A leucine on a loop of the target, a bacterial plasmid-related protein, nestles among side chains from a nanobody's CDR1, framework and CDR3. Nearby helices and loops offer a mix of nonpolar and charged residues.

Target sequence: MSIITCDTPRCALDESAWRALCETAAAQAMKGCGLSHDYYVERFSSAIDTQLGRLPESQRAQALQIAQKWDYATPAARQEAQDWNAENGYCSHGIELGYCPAGCDSY

Starting nanobody: QLQLVESGGGLVQAGGSMRLSCAASGTSTIIIMGWHRQAPGKQRELVARILKEVTDDDDSVKGRFTISRDNTKNTVYLQMNSLKVEDTAVYYCAADARREDHPHGKRLYWGQGTQVTVSS

A model of the two together, with the target as the first chain:
């Protein structure tokens, strides 16, 4: 089922369809994340990145702005957060090593 | 800093309903909240969570428990219906919240827990 309603460069984003896609992606990303916001953001944002690539470029800025309602983060922002985690004793889920409910421990 | 205070627990008969509340106070920005439970001799397990408007409940309580929030009171609720004896546990509110000292740093906070006892 297509969420993209127009294939010309100047067509407006179908906001209703895009919001529904974001809701579905967010629900899927929540599964298995425990309470890790970082893990949720990685899964949600990766799925959104794929869908953004299917949109005309003229629609992508608005689509990104809408996706921020569900905490979308760009690949660069996610990498910066993971670099910080690695430097400061946090696991890839963004929780202090030894305390992550997913069982992330230092090696 | 963040404090989480659970309330609403107690004794209830099987088949009954109960609503737990978790009031959050402090200076940290809450990102995700959830409810865990720990029965005697078992590990603490997540039963429901909420991020903004997105909710998810664990398969073990599927369809019987509903998490919701009141943004005006910074409070999260767990509505528990069709309660079973195996739901007996200490229920903990938990939150992943932003630390004030860095935009990426987050910390997991726990409440003290509230006992729910389901009698047959």
């Amino acid at each position: 089922m297509s969420i993209i309603t127009c294939d010309t460069p100047r067509c407006a984003l179908d906001e209703s369809a895009w919001r529904a896609l974001c809701e579905t992606a967010a629900a899927q990303a929540m599964k298995g994340c425990g309470l890790s916001h970082d893990y949720y953001v990685e899964r949600f944002s990766s799925a959104i990145d794929t869908q953004l690539g299917r949109l005309p470029e003229s629609q992508r800025a608005q689509a990104l702005q809408i996706a921020q309602k569900w905490d979308y983060a760009t690949p660069a922002a996610r990498q910066e957060a993971q670099d910080w985690n690695a430097e400061n004793g946090y696991c890839s889920h963004g929780i202090e090593l030894g305390y992550c409910p997913a069982g992330c421990d230092s090696y | 800093q963040l404090q989480l205070v659970e309330s609403g627990g107690g004794l209830v008969q099987a088949g009954g309903s109960m609503r737990l509340s978790c009031a959050a106070s402090g200076t940290s920005t809450i990102i995700i909240m959830g409810w865990h439970r720990q029965a005697p001799g078992k590990q603490r397990e997540l039963v429901a969570r909420i991020l903004k408007e997105v909710t998810d409940d664990d398969d073990s309580v599927k369809g019987r428990f509903t998490i919701s929030r009141d943004n005006t009171k910074n409070t999260v609720y767990l509505q528990m219906n069709s309660l079973k004896v195996e739901d007996t546990a200490v229920y903990y509110c938990a939150a992943d919240a932003r630390r004030e000292d860095h935009p990426h740093g987050k910390r997991l906070y726990w409440g003290q827990g509230t006992q729910v006892t389901v009698s047959s």

Every structure and binding outcome here comes from computation, not measurement. Numbering is sequential along each chain, not an antibody scheme. All swaps are in the binder, and each mutant is built on and compared with the running best.

Binder I31 rests against target H37, and binder H104 against target A81 and W84. Assume I31L/H104Y is introduced. Is binding predicted to drop?

Prediction: No, it rises sharply, and this mutant becomes the running best. L31 keeps the same partner, while Y104 adds packing and a hydrogen bond with target E80. Fuller coverage of that helix may help, though neither swap is tested alone.

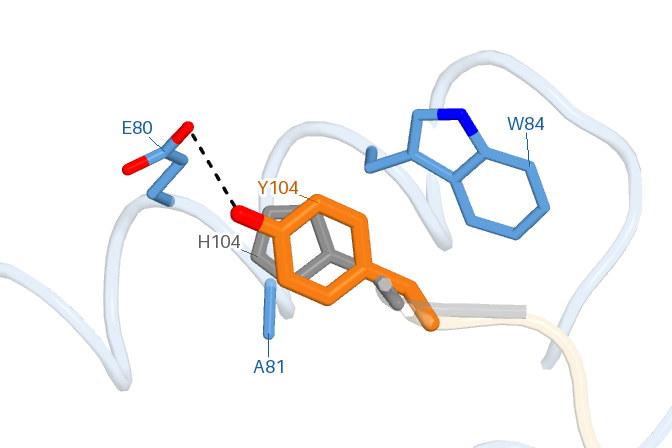
H104Y beside target E80, A81 and W84, with the old side chain gray, the new one orange and target residues blue. Dashes in these pictures mark polar contacts in a single prediction; a bond that most other predictions lack is treated as absent in the text.

Binder R49 hydrogen-bonds to the backbone of target M30 and G34, and binder D96 to that of target H37. Does R49Q/D96N lose predicted affinity?

Prediction: No, it gains affinity, and both swaps carry forward. Q49 keeps the G34 bond and lies against M30; N96 keeps its bond and also touches target L35. Neutral amides may suit this loop because they cost less to bury than charges.

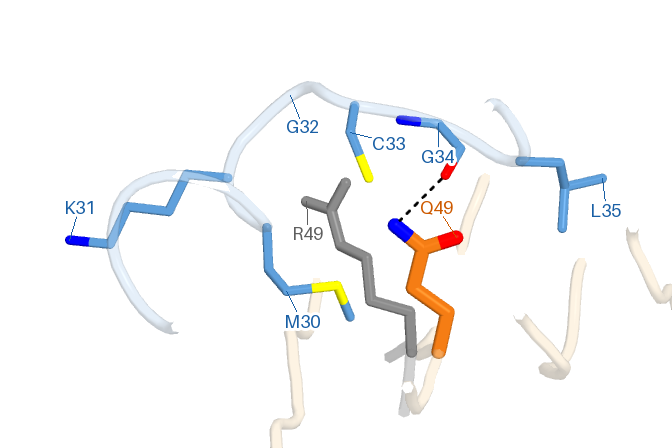
R49Q beside target residues M30 through L35.

Binder D56 touches target M30 and K31, while binder R99 hydrogen-bonds to target Y90 and pairs with target E96. What is the verdict on D56A/R99P?

Prediction: Neutral, so the running best stays. A56 retains only M30, and P99 has no lasting target contact. The arginine's bonds may be worth little, unless the alanine offsets their loss.

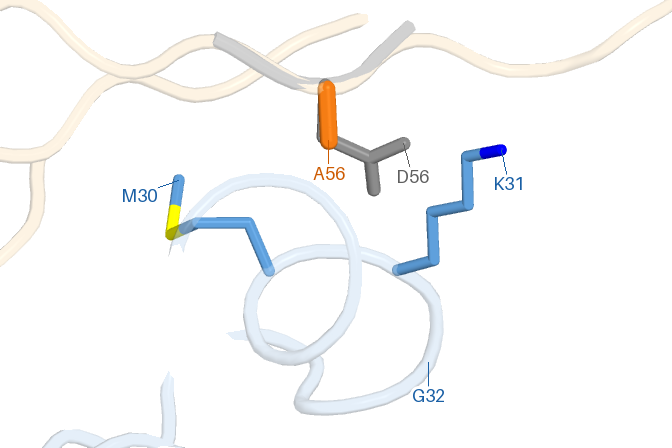
D56A beside target M30, K31 and G32.

Binder Y104 covers target E80, A81 and W84. Binder K106 lies along target H37 and forms a salt bridge with target D38. Assume Y104F/K106F is introduced. Is binding expected to fall?

Prediction: Yes, steeply, and the mutant is discarded. F104 loses the E80 hydrogen bond and the A81 contact, and F106 only grazes the target. The broken salt bridge is a plausible cause, but this pair cannot separate the effects.

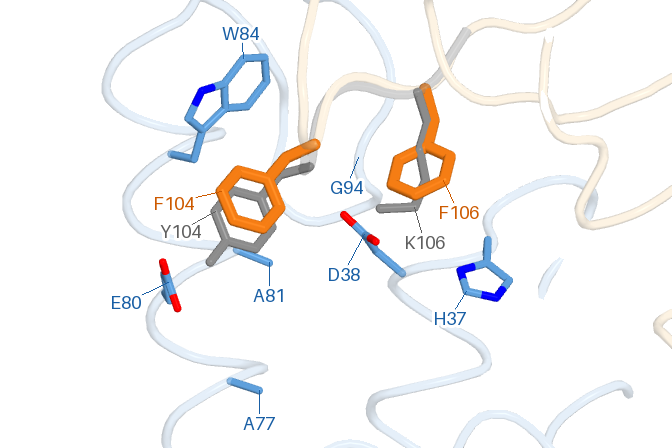
Y104F/K106F amid target H37, D38, E80, A81 and W84.

Binder Y104 therefore still has its hydrogen bond to target E80. Does Y104L lose modelled affinity?

Prediction: No, affinity improves, and L104 joins the running best. Leucine touches target E80, A81 and W84 without that bond, suggesting that nonpolar fit matters more here than a hydroxyl. Binder N96 also moves its backbone bond from target H37 to L35.

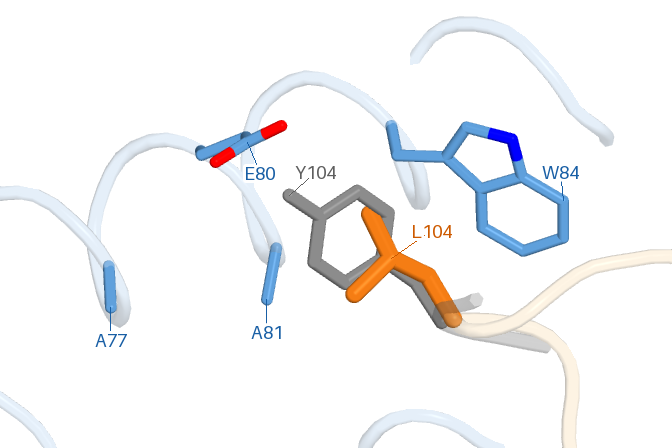
Y104L beside target A77, E80, A81 and W84.

Binder D56 touches target M30, and binder H102 both leans on and hydrogen-bonds to target W84. What is the verdict on D56Y/H102K?

Prediction: Neutral, and neither swap is kept. Y56 adds contact with target K31, while K102 stays against W84 without the bond. Either both changes matter little or they cancel.

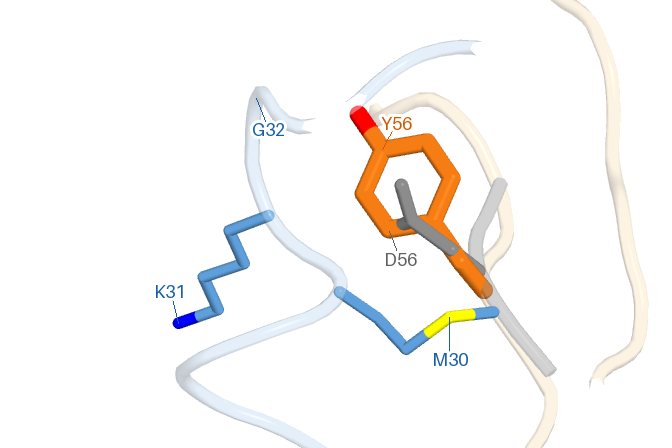
D56Y beside target M30, K31 and G32.

Binder Q49 touches target M30 and bonds to the G34 backbone; binder L104 sits on target E80, A81 and W84. Suppose Q49R/L104Y is introduced. Is binding predicted to drop?

Prediction: Yes, it drops, and the running best stands. The restored residues regain hydrogen bonds to the target's M30 backbone and E80, but other contacts vanish, including binder A94 with target L35. The extra bonds apparently do not repay a poorer fit elsewhere.

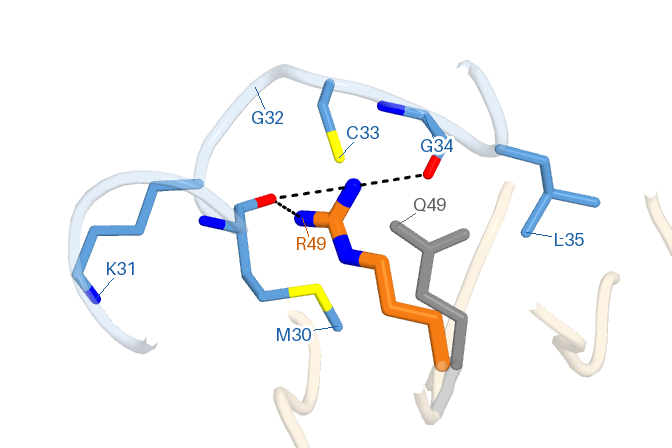
Q49R beside target residues M30 through L35.

Binder L51 lies against target M30 and Y40, and binder D56 also meets M30. Does L51F/D56A lose computed affinity?

Prediction: No, affinity is about preserved, but the mutant is not adopted. F51 reaches additionally to target H37 and D71, and A56 touches target M30 and K31. There seems to be room for a ring at 51, without a clear reward for filling it.

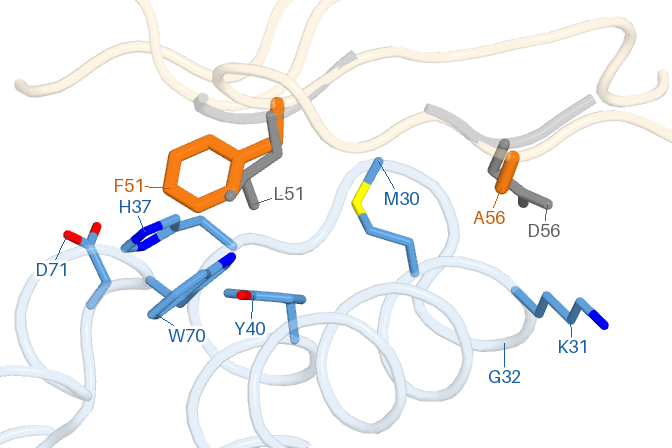
L51F/D56A amid target M30, K31, H37, Y40 and D71.

Binder Q49 meets target M30 and G34, and binder H102 hydrogen-bonds to target W84. What is the verdict on Q49R/H102N?

Prediction: Detrimental, so both swaps are dropped. R49 adds a bond to the M30 backbone, and N102 touches W84 without bonding. Binder A94 and W110 both lose target L35, hinting that arginine disturbs the loop's seating, although H102N may contribute.

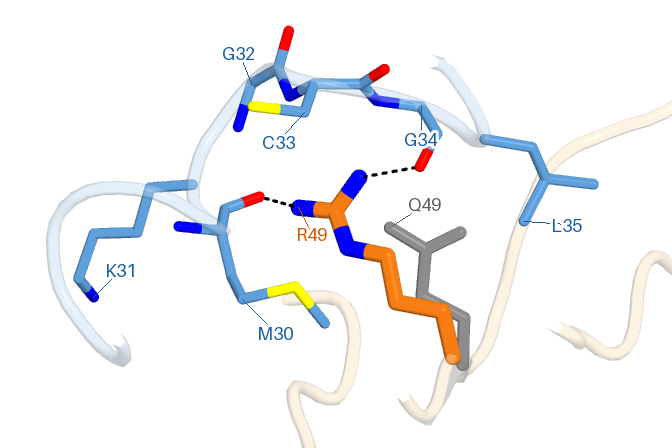
Q49R near the target stretch from M30 to L35.

Binder L51 makes nonpolar contact with target M30 and Y40. Assume L51I is introduced. Is binding predicted to weaken?

Prediction: No, it stays about level, and leucine remains. Isoleucine touches the same partners, so this patch appears indifferent to where the side chain branches.

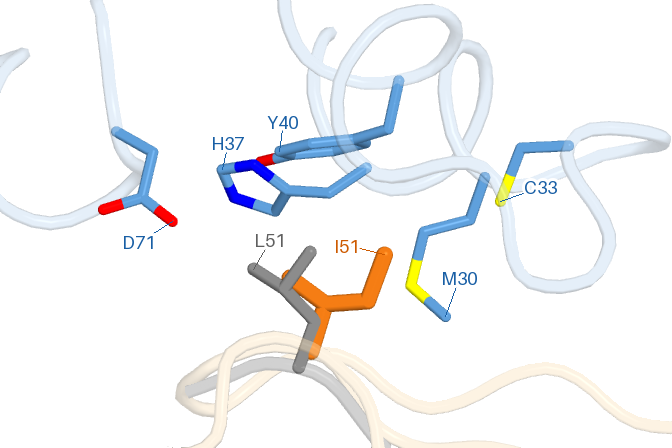
L51I beside target M30, C33, H37, Y40 and D71.

Binder G105 only brushes target W84 and Y90. Binder K106 pairs with target D38, and its backbone bonds to Y90. Does G105W/K106H lose predicted affinity?

Prediction: Yes, affinity is lost, and the mutant is set aside. W105 settles against W84 and H106 keeps the backbone bond, but the D38 salt bridge disappears, as do binder R99's links to target Y90 and E96. Histidine, shorter and mostly uncharged, probably replaces lysine poorly; losing a flexible glycine may also cost something.

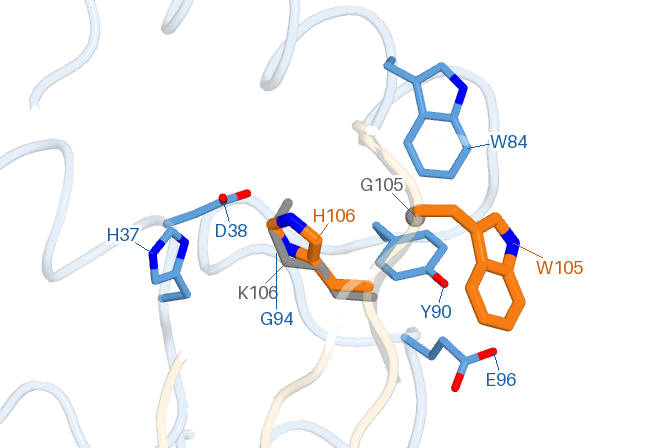
G105W/K106H amid target H37, D38, W84, Y90 and E96.

Binder K52, in CDR2, forms a salt bridge with target D71. What is the verdict on K52R?

Prediction: Neutral, and lysine stays. Arginine preserves the bridge and adds a hydrogen bond to the backbone of target K69. Either positive side chain seems adequate opposite this aspartate.

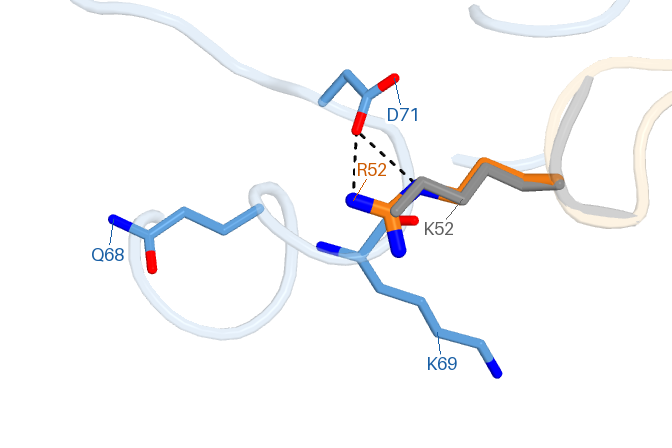
K52R beside target Q68, K69 and D71.

Binder L51 touches target M30 and Y40, while binder K106 engages target D38 and Y90. Suppose L51Y/K106M is introduced. Is binding expected to drop?

Prediction: Yes, by a large margin, so neither swap survives. Y51 adds hydrogen bonds to target H37 and D71, whereas M106 touches H37 but loses both of lysine's polar links. Methionine resembles lysine in shape, which points to the missing charge, though tyrosine may share the blame.

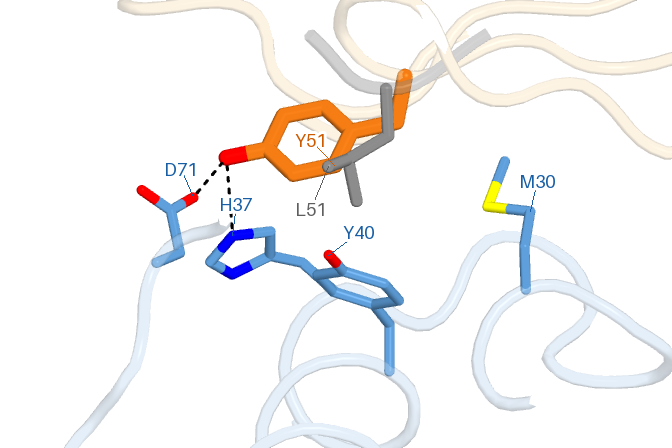
L51Y beside target M30, H37, Y40 and D71.

Binder L31, in CDR1, rests on target H37. Does L31H lose modelled affinity?

Prediction: Yes, it does, and leucine is retained. H31 still touches H37, so the contacts do not explain the loss. A nonpolar side chain may simply be cheaper to bury there.

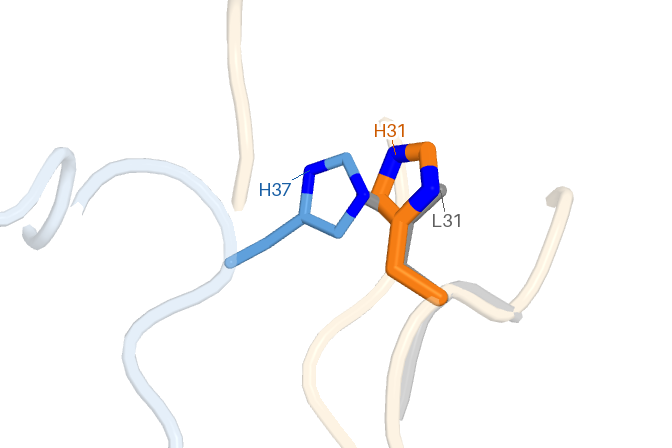
L31H beside target H37.

Binder K106 holds target D38 through its charge and target Y90 through its backbone. What is the verdict on K106Y alone?

Prediction: Strongly detrimental, and the running best is unchanged. Tyrosine merely skims D38, Y90 and their neighbors, and binder H102 loses its bond to target W84. This isolates position 106 and supports the inference that lysine's salt bridge anchors CDR3.

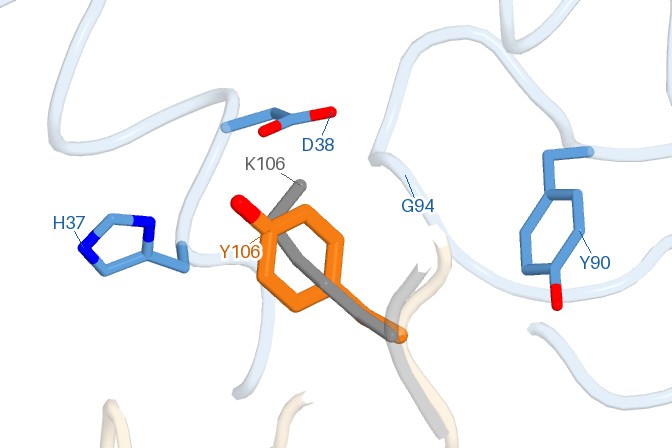
K106Y beside target H37, D38, Y90 and G94.

Binder Q49 lies against target M30 and bonds to the backbone of target G34. Assume Q49R is introduced by itself. Is binding predicted to drop?

Prediction: Yes, it drops, so glutamine stays. R49 touches both residues but bonds to the M30 backbone instead, and binder A94 and W110 again lose target L35. Every mutant that restores this arginine loses the A94 contact, suggesting that its bulk or charge unsettles the target loop.

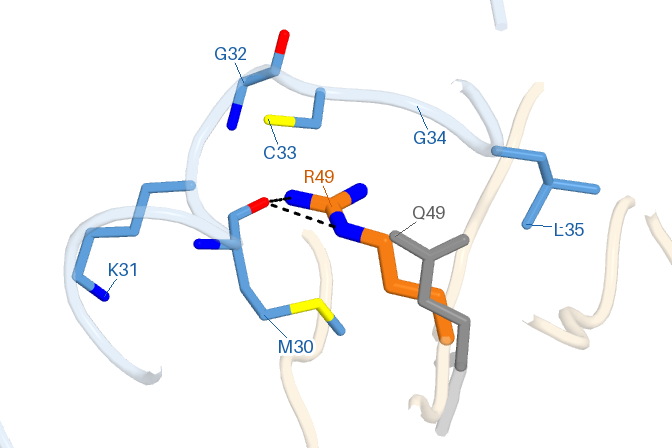
Q49R alongside target M30, K31, G32, C33, G34 and L35.

The overall best design is I31L/R49Q/D96N/H104L. Its interface is modelled with confidence, and it is predicted to bind far better than the start.

Final sequence: QLQLVESGGGLVQAGGSMRLSCAASGTSTILIMGWHRQAPGKQRELVAQILKEVTDDDDSVKGRFTISRDNTKNTVYLQMNSLKVEDTAVYYCAANARREDHPLGKRLYWGQGTQVTVSS

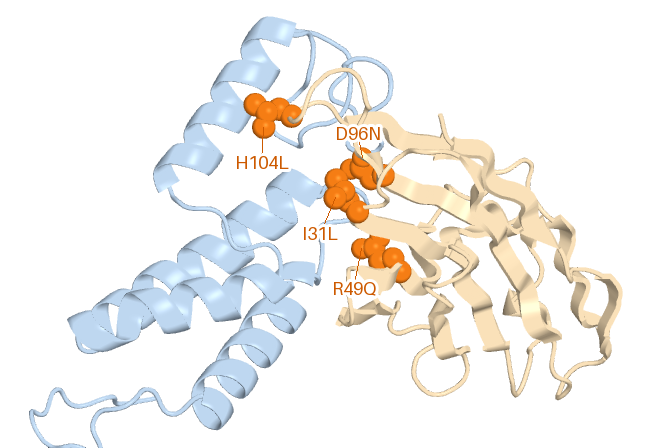
The final complex, with the target pale blue, the binder pale orange and side chains that differ from the start as orange spheres.

Above all, the predictions favor lysine at binder 106, facing target D38: every mutant that replaces it fares worse, usually far worse. They also favor a snug seat for target L35, formed by binder I32, H36, A94, L108 and W110, with neutral amides at 49 and 96 bonding to the loop's backbone. Glutamine beats arginine at 49 on its own, whereas N96 is never isolated. Leucine is preferred to tyrosine at 104, against target E80, A81 and W84, and to histidine at 31, against target H37.

Binder 51 accepts leucine or isoleucine against target M30 and Y40, and 52 accepts lysine or arginine opposite target D71. Position 56 looks permissive, though it changes only in paired swaps. The predictions argue against removing the charge at 106, placing arginine at 49 or histidine at 31, and choosing a side chain merely because it adds a hydrogen bond.